Nanobody variants against a DUF4440 domain protein

The target was a DUF4440 domain-containing protein from Cytophagales, possibly a single domain of a longer chain. The site was a largely hydrophobic surface where a helix met strands and neighboring loops. All structures and binding effects described here were computed, not measured.

Target sequence: MPTTATSIRDEIRRANDTFEASFARGDSAAIARLYTDGGVVLPTGMEPIQGTAGIQAFWQGAMEMGIKQVKLKTREVEELEDTAIELGNYTLFAGNGQQIDQGKYMVVWKEQGGHWKLHQDIWNTNIPAAS

Starting nanobody: QVQLQESGGGLVQAGGSLRLSCAVSGSIPFFESLDWYRQAPGKQRELVASLIRGRSPNYADSVKGRFTITRDNAKNTVYLQMNSLKPEDTAVYYCHALNNLGFSSNFSKDYWGQGTQVTVSS

Predicted structure:
């Protein structure tokens, strides 16, 4: 009898697909629900933003700045019992399809209510600052 | 849908004071900077005062010691207190906001108010 457990990498890919789709349709509330209740985003140059309302406002702000599409590419996943650590690359696009940022991220994933969710989310750009 | 609306401009005698207000509305609760610019007739728009996140307020040399920029987070409003006004301060004053949101520094979005006229008579 074959016993196949869904790998954590497959579950993370599905969650990242949902993140991408929700972003493409401008649904910041759906994106915020992908985080744990105590989730945090850690953007460069600002204090941590914790919790569903703050995270929703942050991603809504990103959409209003003109980011219309996000692509996420998982590089590595390490599973540690009830926690997973994802390393990946992101690419951001404007509404005309122009690439406007590219970088890397690390996400700590936790299981909440039977679903793997983003718990800690940090990223930074690969694009050097203009001198 | 960020919107900036200035108020508080008007006519004032040299040596007088005015306080400009900029009401910030919309869905974004955080900005990299909140600024005041001014533009006199026939001149380029110039930075007057700036509140950059995590830094002390910054001022143009021509207004240091006379102007003060502040923010009231509860009212989501930015102020410019202008003291010891001179005829050279006559300009349209614009509220400005800049978002970077922690992405590439070459990717930012700025927002401008419609401006408020300040006229300083000699």

Residues are numbered sequentially along each chain, not by an antibody scheme. In the starting model, the nanobody's CDR3 lay against the target helix bearing Phe58 and Met65 and reached strand residues Asp101 and Trp123. CDR1 met the same helix and, along with CDR2, the target loop around Met46. Each variant was built on and compared with the template, the best design up to that point, beginning with this one.

1. Changing asparagine 100 to tyrosine in CDR3 gave a variant that underperformed the template in silico. Asn100 had only grazed the target's Met65, and the tyrosine variant could not be placed with confidence. So slight an original contact did not explain the loss, though the loop may have had trouble accommodating a ring.

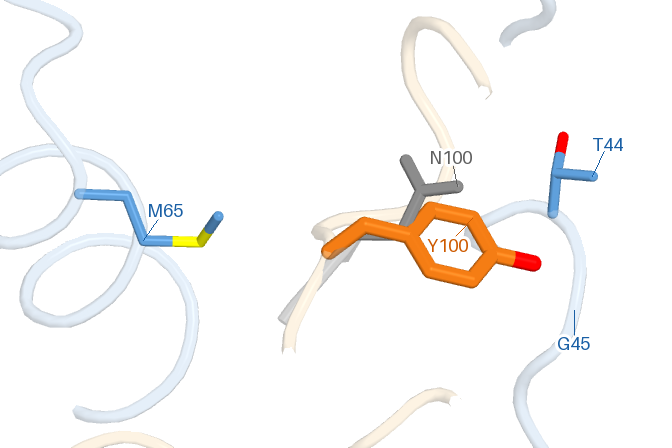
Asparagine 100 to tyrosine near target Thr44, Gly45 and Met65, with the old side chain gray, the new one orange and target residues blue. Here and below, any dashes link polar atoms that lie close in one sampled model; some don't hold up in repeat predictions, and the text doesn't count them.

2. With serine 108 changed to lysine in CDR3, the variant outperformed the template in silico and replaced it. Ser108 had brushed the target's Met65, whereas the lysine made no lasting contact. In CDR1, Ile28 also came away from target Gly61, and Phe30 from target Met46. The contacts offered no explanation for the gain.

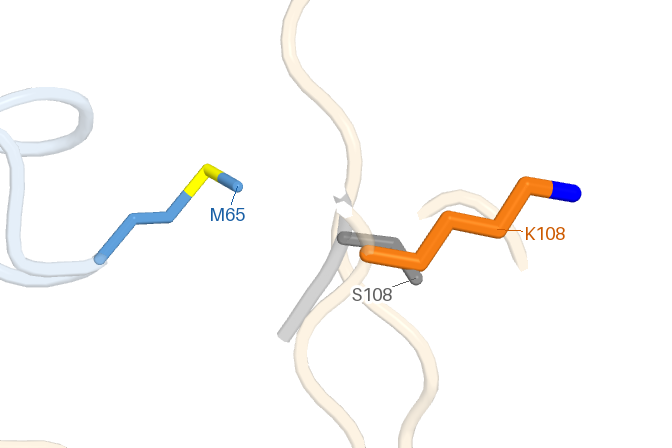
Serine 108 to lysine, shown with target Met65.

3. The change of asparagine 106 to tyrosine in CDR3 underperformed by a wide margin in silico. Asn106 had hydrogen-bonded to the target backbone at Pro128 and Ala130, and the variant had no reliable binding mode. A bulky ring may have fitted poorly so close to the target's main chain.

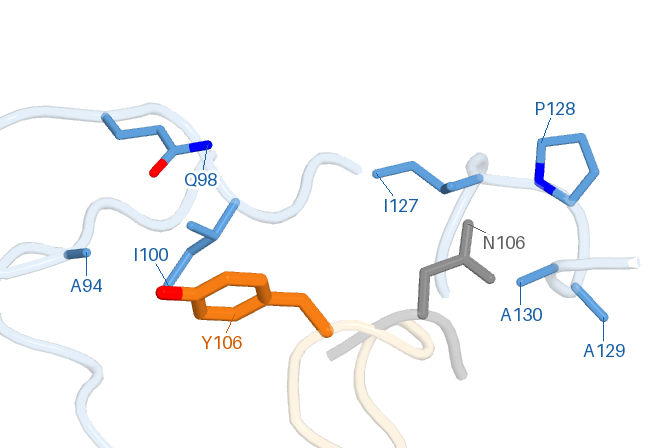
Asparagine 106 to tyrosine among target residues including Ile127, Pro128, Ala129 and Ala130.

4. Serine 104 to alanine, in CDR3, outperformed the template in silico and was carried forward. Like the serine, alanine made a backbone hydrogen bond to target Asp101 and rested against Asp101 and Ile127. The hydroxyl thus appeared dispensable, and a methyl group may have suited the nonpolar Ile127 better. Ile28 and Phe30 regained their contacts with target Gly61 and Met46. Asn106 lost its hydrogen bonds to the target backbone, suggesting that their loss alone had not caused the tyrosine's poor showing.

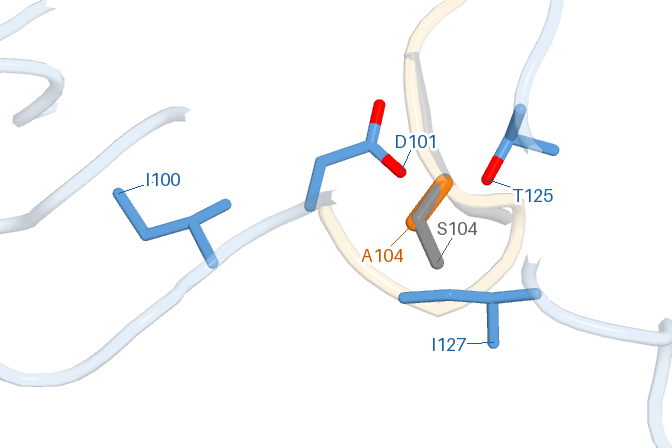
Serine 104 to alanine beside target Ile100, Asp101, Thr125 and Ile127.

5. When leucine 101 in CDR3 was changed to proline, the variant heavily underperformed in silico. Leu101 had nestled against Phe58, Gly61, Ala62 and Met65 on the target helix, and with proline no convincing complex emerged. Proline lacks leucine's reach and restricts the backbone, either of which could have unseated the loop.

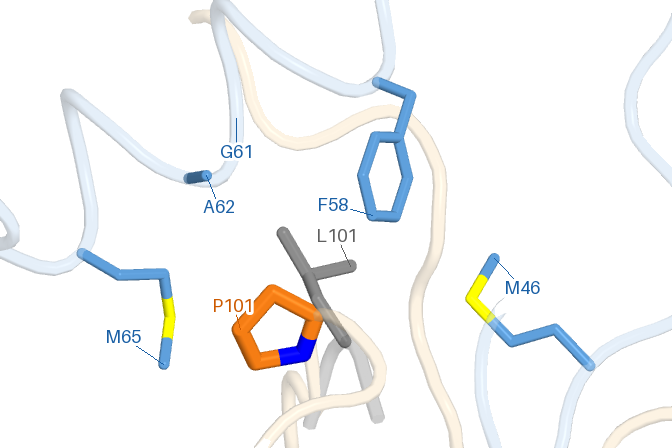
Leucine 101 to proline against target Met46, Phe58, Gly61, Ala62 and Met65.

6. In CDR1, phenylalanine 30 to aspartate greatly underperformed the template in silico. The ring had covered target Met46, Ile49, Ala57 and Phe58, while aspartate held no persistent contact. Target Met46 traded the nanobody's Arg53 for Leu101, and the nanobody's Gln1 gained a backbone hydrogen bond to target Glu64. A short, charged side chain was presumably a poor match for this greasy patch.

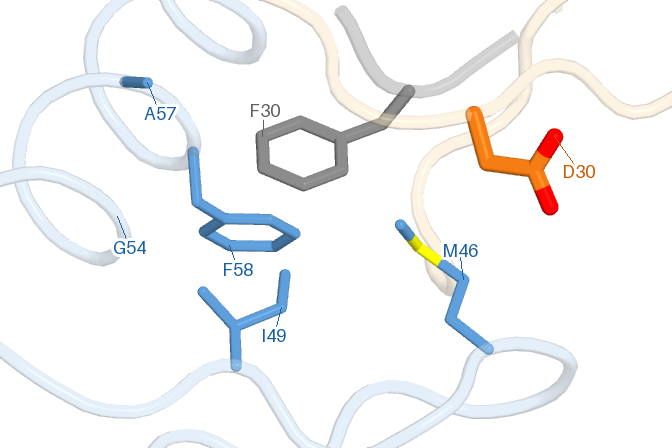
Phenylalanine 30 to aspartate near target Met46, Ile49, Ala57 and Phe58.

7. Changing phenylalanine 103 to tyrosine in CDR3 produced a variant that underperformed severely in silico. Phe103 had occupied a pocket lined by target Phe58, Trp59, Ala62, Ile67, Leu92 and Trp123, and the variant's placement was uncertain. Since only a hydroxyl had been added, the pocket probably lacked either the room or a polar partner for it.

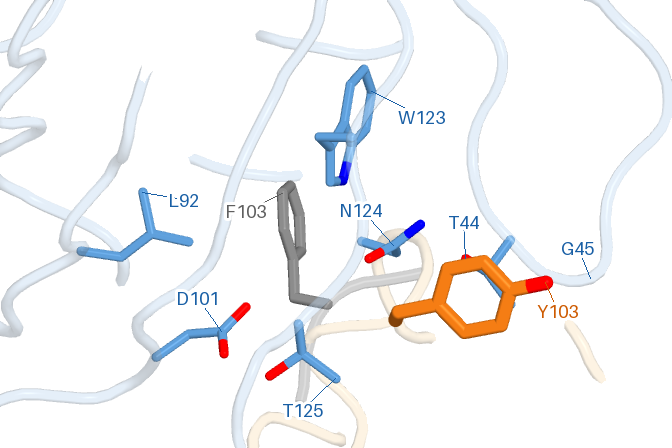
Phenylalanine 103 to tyrosine, with the variant superposed on the template's pose, near target residues including Leu92, Asp101 and Trp123.

8. The variant with glycine 102 changed to lysine, in CDR3, underperformed markedly in silico. Gly102 had made a backbone hydrogen bond to target Trp123; the lysine instead lay against target Gly45, and the nanobody shifted. Phe30, Leu101 and Phe103 picked up new neighbors, while CDR1 lost its contacts with target Ile49 and Glu64. The close approach to Trp123 seemed to leave no space for a long side chain.

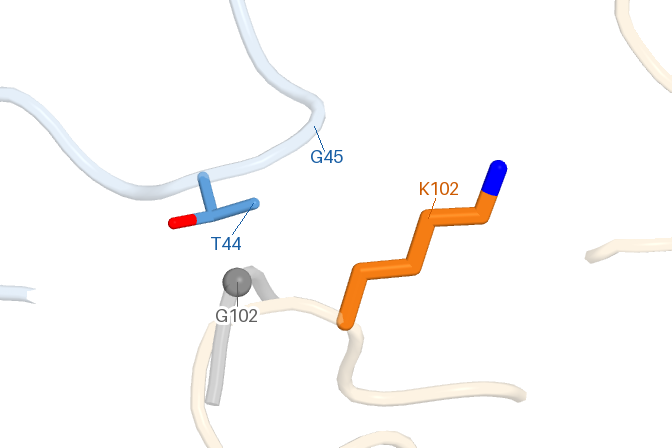
Glycine 102 to lysine beside target Thr44 and Gly45.

9. Two changes came together, phenylalanine 30 to asparagine in CDR1 and phenylalanine 107 to isoleucine in CDR3, and the pair strongly underperformed in silico. Asn30 kept only Met46 from its patch on the target, whereas Ile107 touched target Met65, Ile67 and Ile100 as the phenylalanine had. Arg53 and Asn99 also lost contact with target Met46 and Met65, respectively. The earlier aspartate result made position 30 a plausible cause, but the two effects could not be separated.

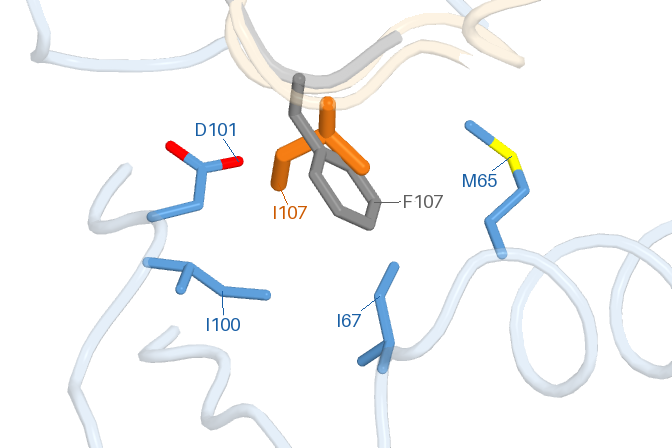
Phenylalanine 107 to isoleucine near target Met65, Ile67, Ile100 and Asp101.

10. Asparagine 99 to methionine and tyrosine 111 to phenylalanine, both in CDR3, together outperformed the template in silico, and both were kept. Asn99 had touched target Met65, and methionine extended to Gly61 as well. Tyr111 had skimmed target Glu64 and Met65, while Phe111 had no stable contact. Gln1 replaced Ser27 as a hydrogen-bond partner of target Glu64, and Ile28 left target Gly61. A long, nonpolar side chain along the helix may have helped, although neither change was tested alone.

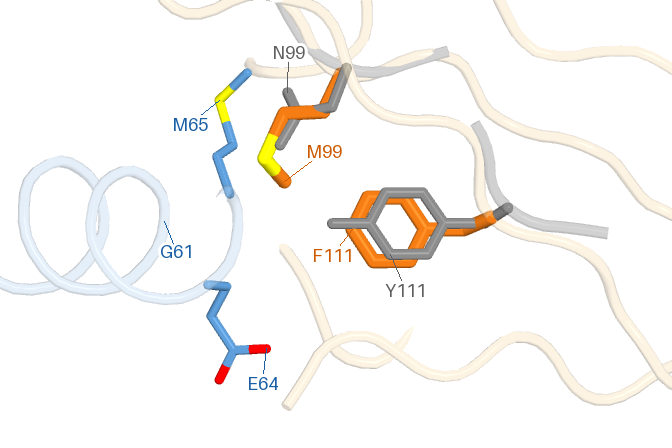
Asparagine 99 to methionine and tyrosine 111 to phenylalanine, with target Gly61, Glu64 and Met65.

11. Changing phenylalanine 103 to isoleucine left the variant substantially underperforming in silico. Isoleucine still reached target Phe58, Ala62, Ile67 and Leu92, but no longer Trp59 or Trp123. The hydrogen bonds from Ala104 to target Asp101 and from Lys109 to the backbone of target Glu64 also disappeared. Hydrophobicity alone was apparently not enough, and the pocket seemed to call for the size and flat shape of a phenyl ring.

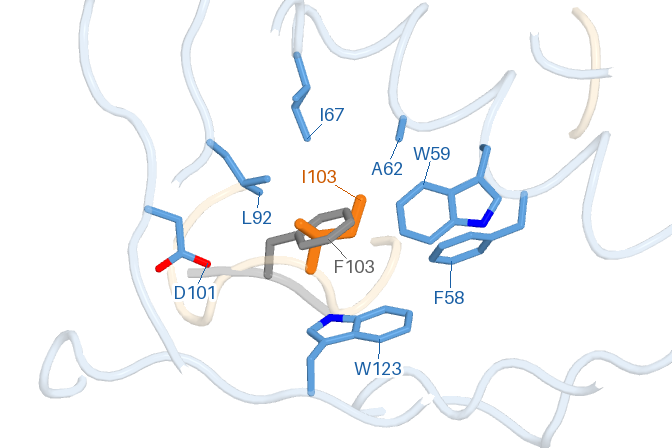
Phenylalanine 103 to isoleucine amid target Phe58, Trp59, Ala62, Ile67, Leu92 and Trp123.

12. Proline 29 to isoleucine, in CDR1, outperformed the template in silico and took its place. The proline had only just reached target Met46, and isoleucine made similarly faint contact with target Ile49. These contacts did not account for the gain, though removing proline may have let the loop settle more comfortably.

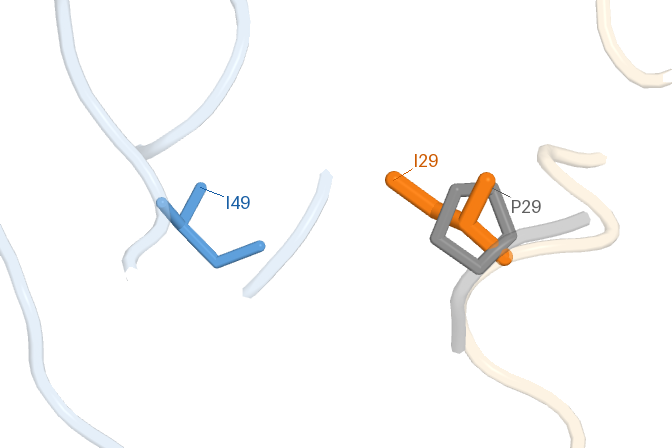
Proline 29 to isoleucine beside target Ile49.

13. With phenylalanine 103 changed to arginine, the variant underperformed drastically in silico. Where the ring had filled the target's pocket between Trp59 and Trp123, arginine yielded no dependable binding arrangement. Burying a charge among nonpolar residues was likely too costly, in keeping with the pocket's apparent intolerance of tyrosine's hydroxyl.

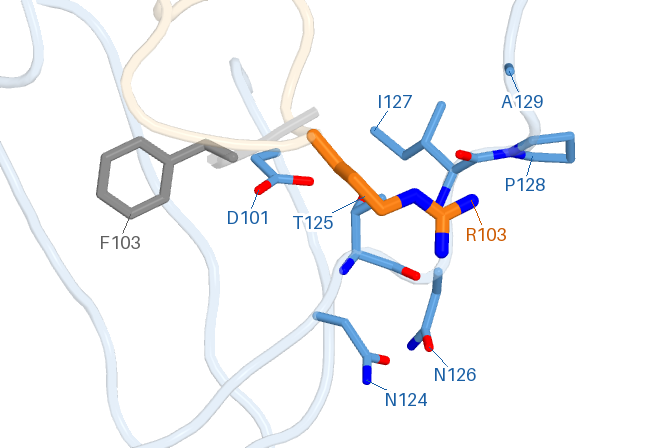
Phenylalanine 103 to arginine, with the variant superposed on the template's pose, near target Asp101 and the stretch from Asn124 to Ala129.

14. Leucine 101 to isoleucine underperformed the template by a large margin in silico. Isoleucine retained target Phe58, Ala62 and Met65 but exchanged Gly61 for Met46. Phe30 also gained contact with target Met46, while Phe103 lost target Ala62. Branching next to the backbone may have spoiled the fit against the helix and nudged Phe103 in its pocket.

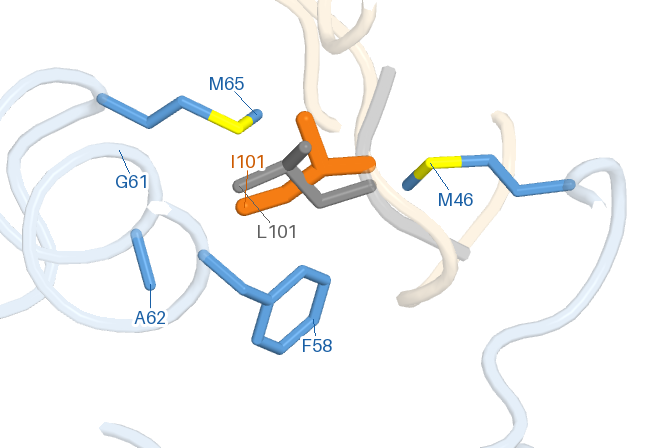
Leucine 101 to isoleucine against target Met46, Phe58, Gly61, Ala62 and Met65.

15. The change of leucine 101 to alanine sharply underperformed in silico. Alanine touched target Ala62 and Met65 but fell short of Phe58 and Gly61. Taken with proline and isoleucine, this suggested that both the reach and the shape of leucine mattered.

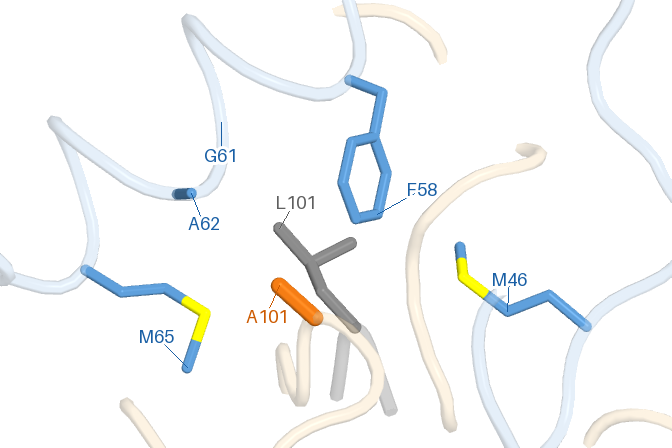
Leucine 101 to alanine, shown with target Met46, Phe58, Gly61, Ala62 and Met65.

16. When methionine 99 was changed to valine, the variant fell far behind, underperforming the template in silico. Valine kept target Met65 but lost Gly61. Ala104 regained contact with target Ile127, and Lys109 lost its hydrogen bond to the backbone of target Glu64. Like the original asparagine, valine missed Gly61, so length probably counted here as well as nonpolar character.

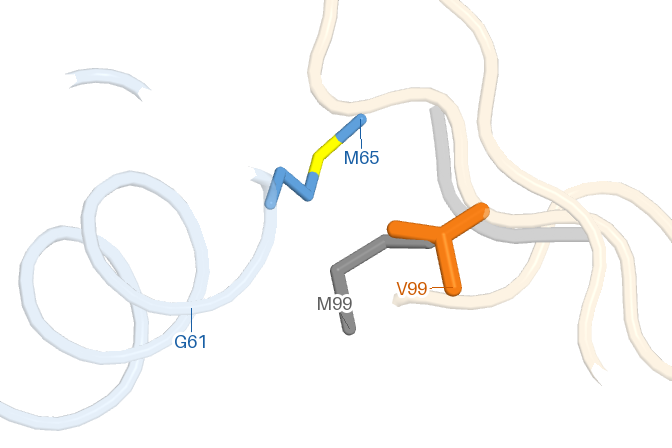
Methionine 99 to valine near target Gly61 and Met65.

The best design was variant 12, which carried Ile29, Met99, Ala104, Lys108 and Phe111. It far outperformed the starting nanobody in silico, and its interface was predicted with confidence.

Final nanobody: QVQLQESGGGLVQAGGSLRLSCAVSGSIIFFESLDWYRQAPGKQRELVASLIRGRSPNYADSVKGRFTITRDNAKNTVYLQMNSLKPEDTAVYYCHALMNLGFASNFKKDFWGQGTQVTVSS

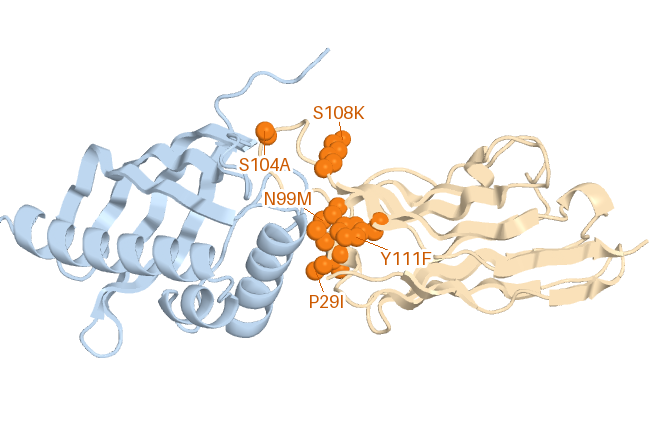
The final complex, with the target pale blue, the nanobody pale orange and side chains differing from the start shown as orange spheres.

The predictions favored a nanobody built around well-fitted nonpolar side chains: phenylalanine at 103 in the target's pocket by Trp59 and Trp123, leucine at 101 and a long methionine at 99 along the helix, and phenylalanine at 30 over target Ile49, Ala57 and Phe58. Phe107 covered target Met65, Ile67 and Ile100, though its role was never isolated. Small residues were preferred where the binder's backbone hydrogen-bonded to the target, with glycine at 102 against Trp123 and alanine at 104 against Asp101. At the rim, Arg53 and Lys109 bonded to the target backbone at Gly45 and Glu64, and Ile29 and Lys108 were favored for reasons the contacts left open. The predictions argued against polar or charged groups at 30 and 103, shorter or beta-branched side chains at 99, 101 and 103, proline at 101, and added bulk at 100, 102 and 106.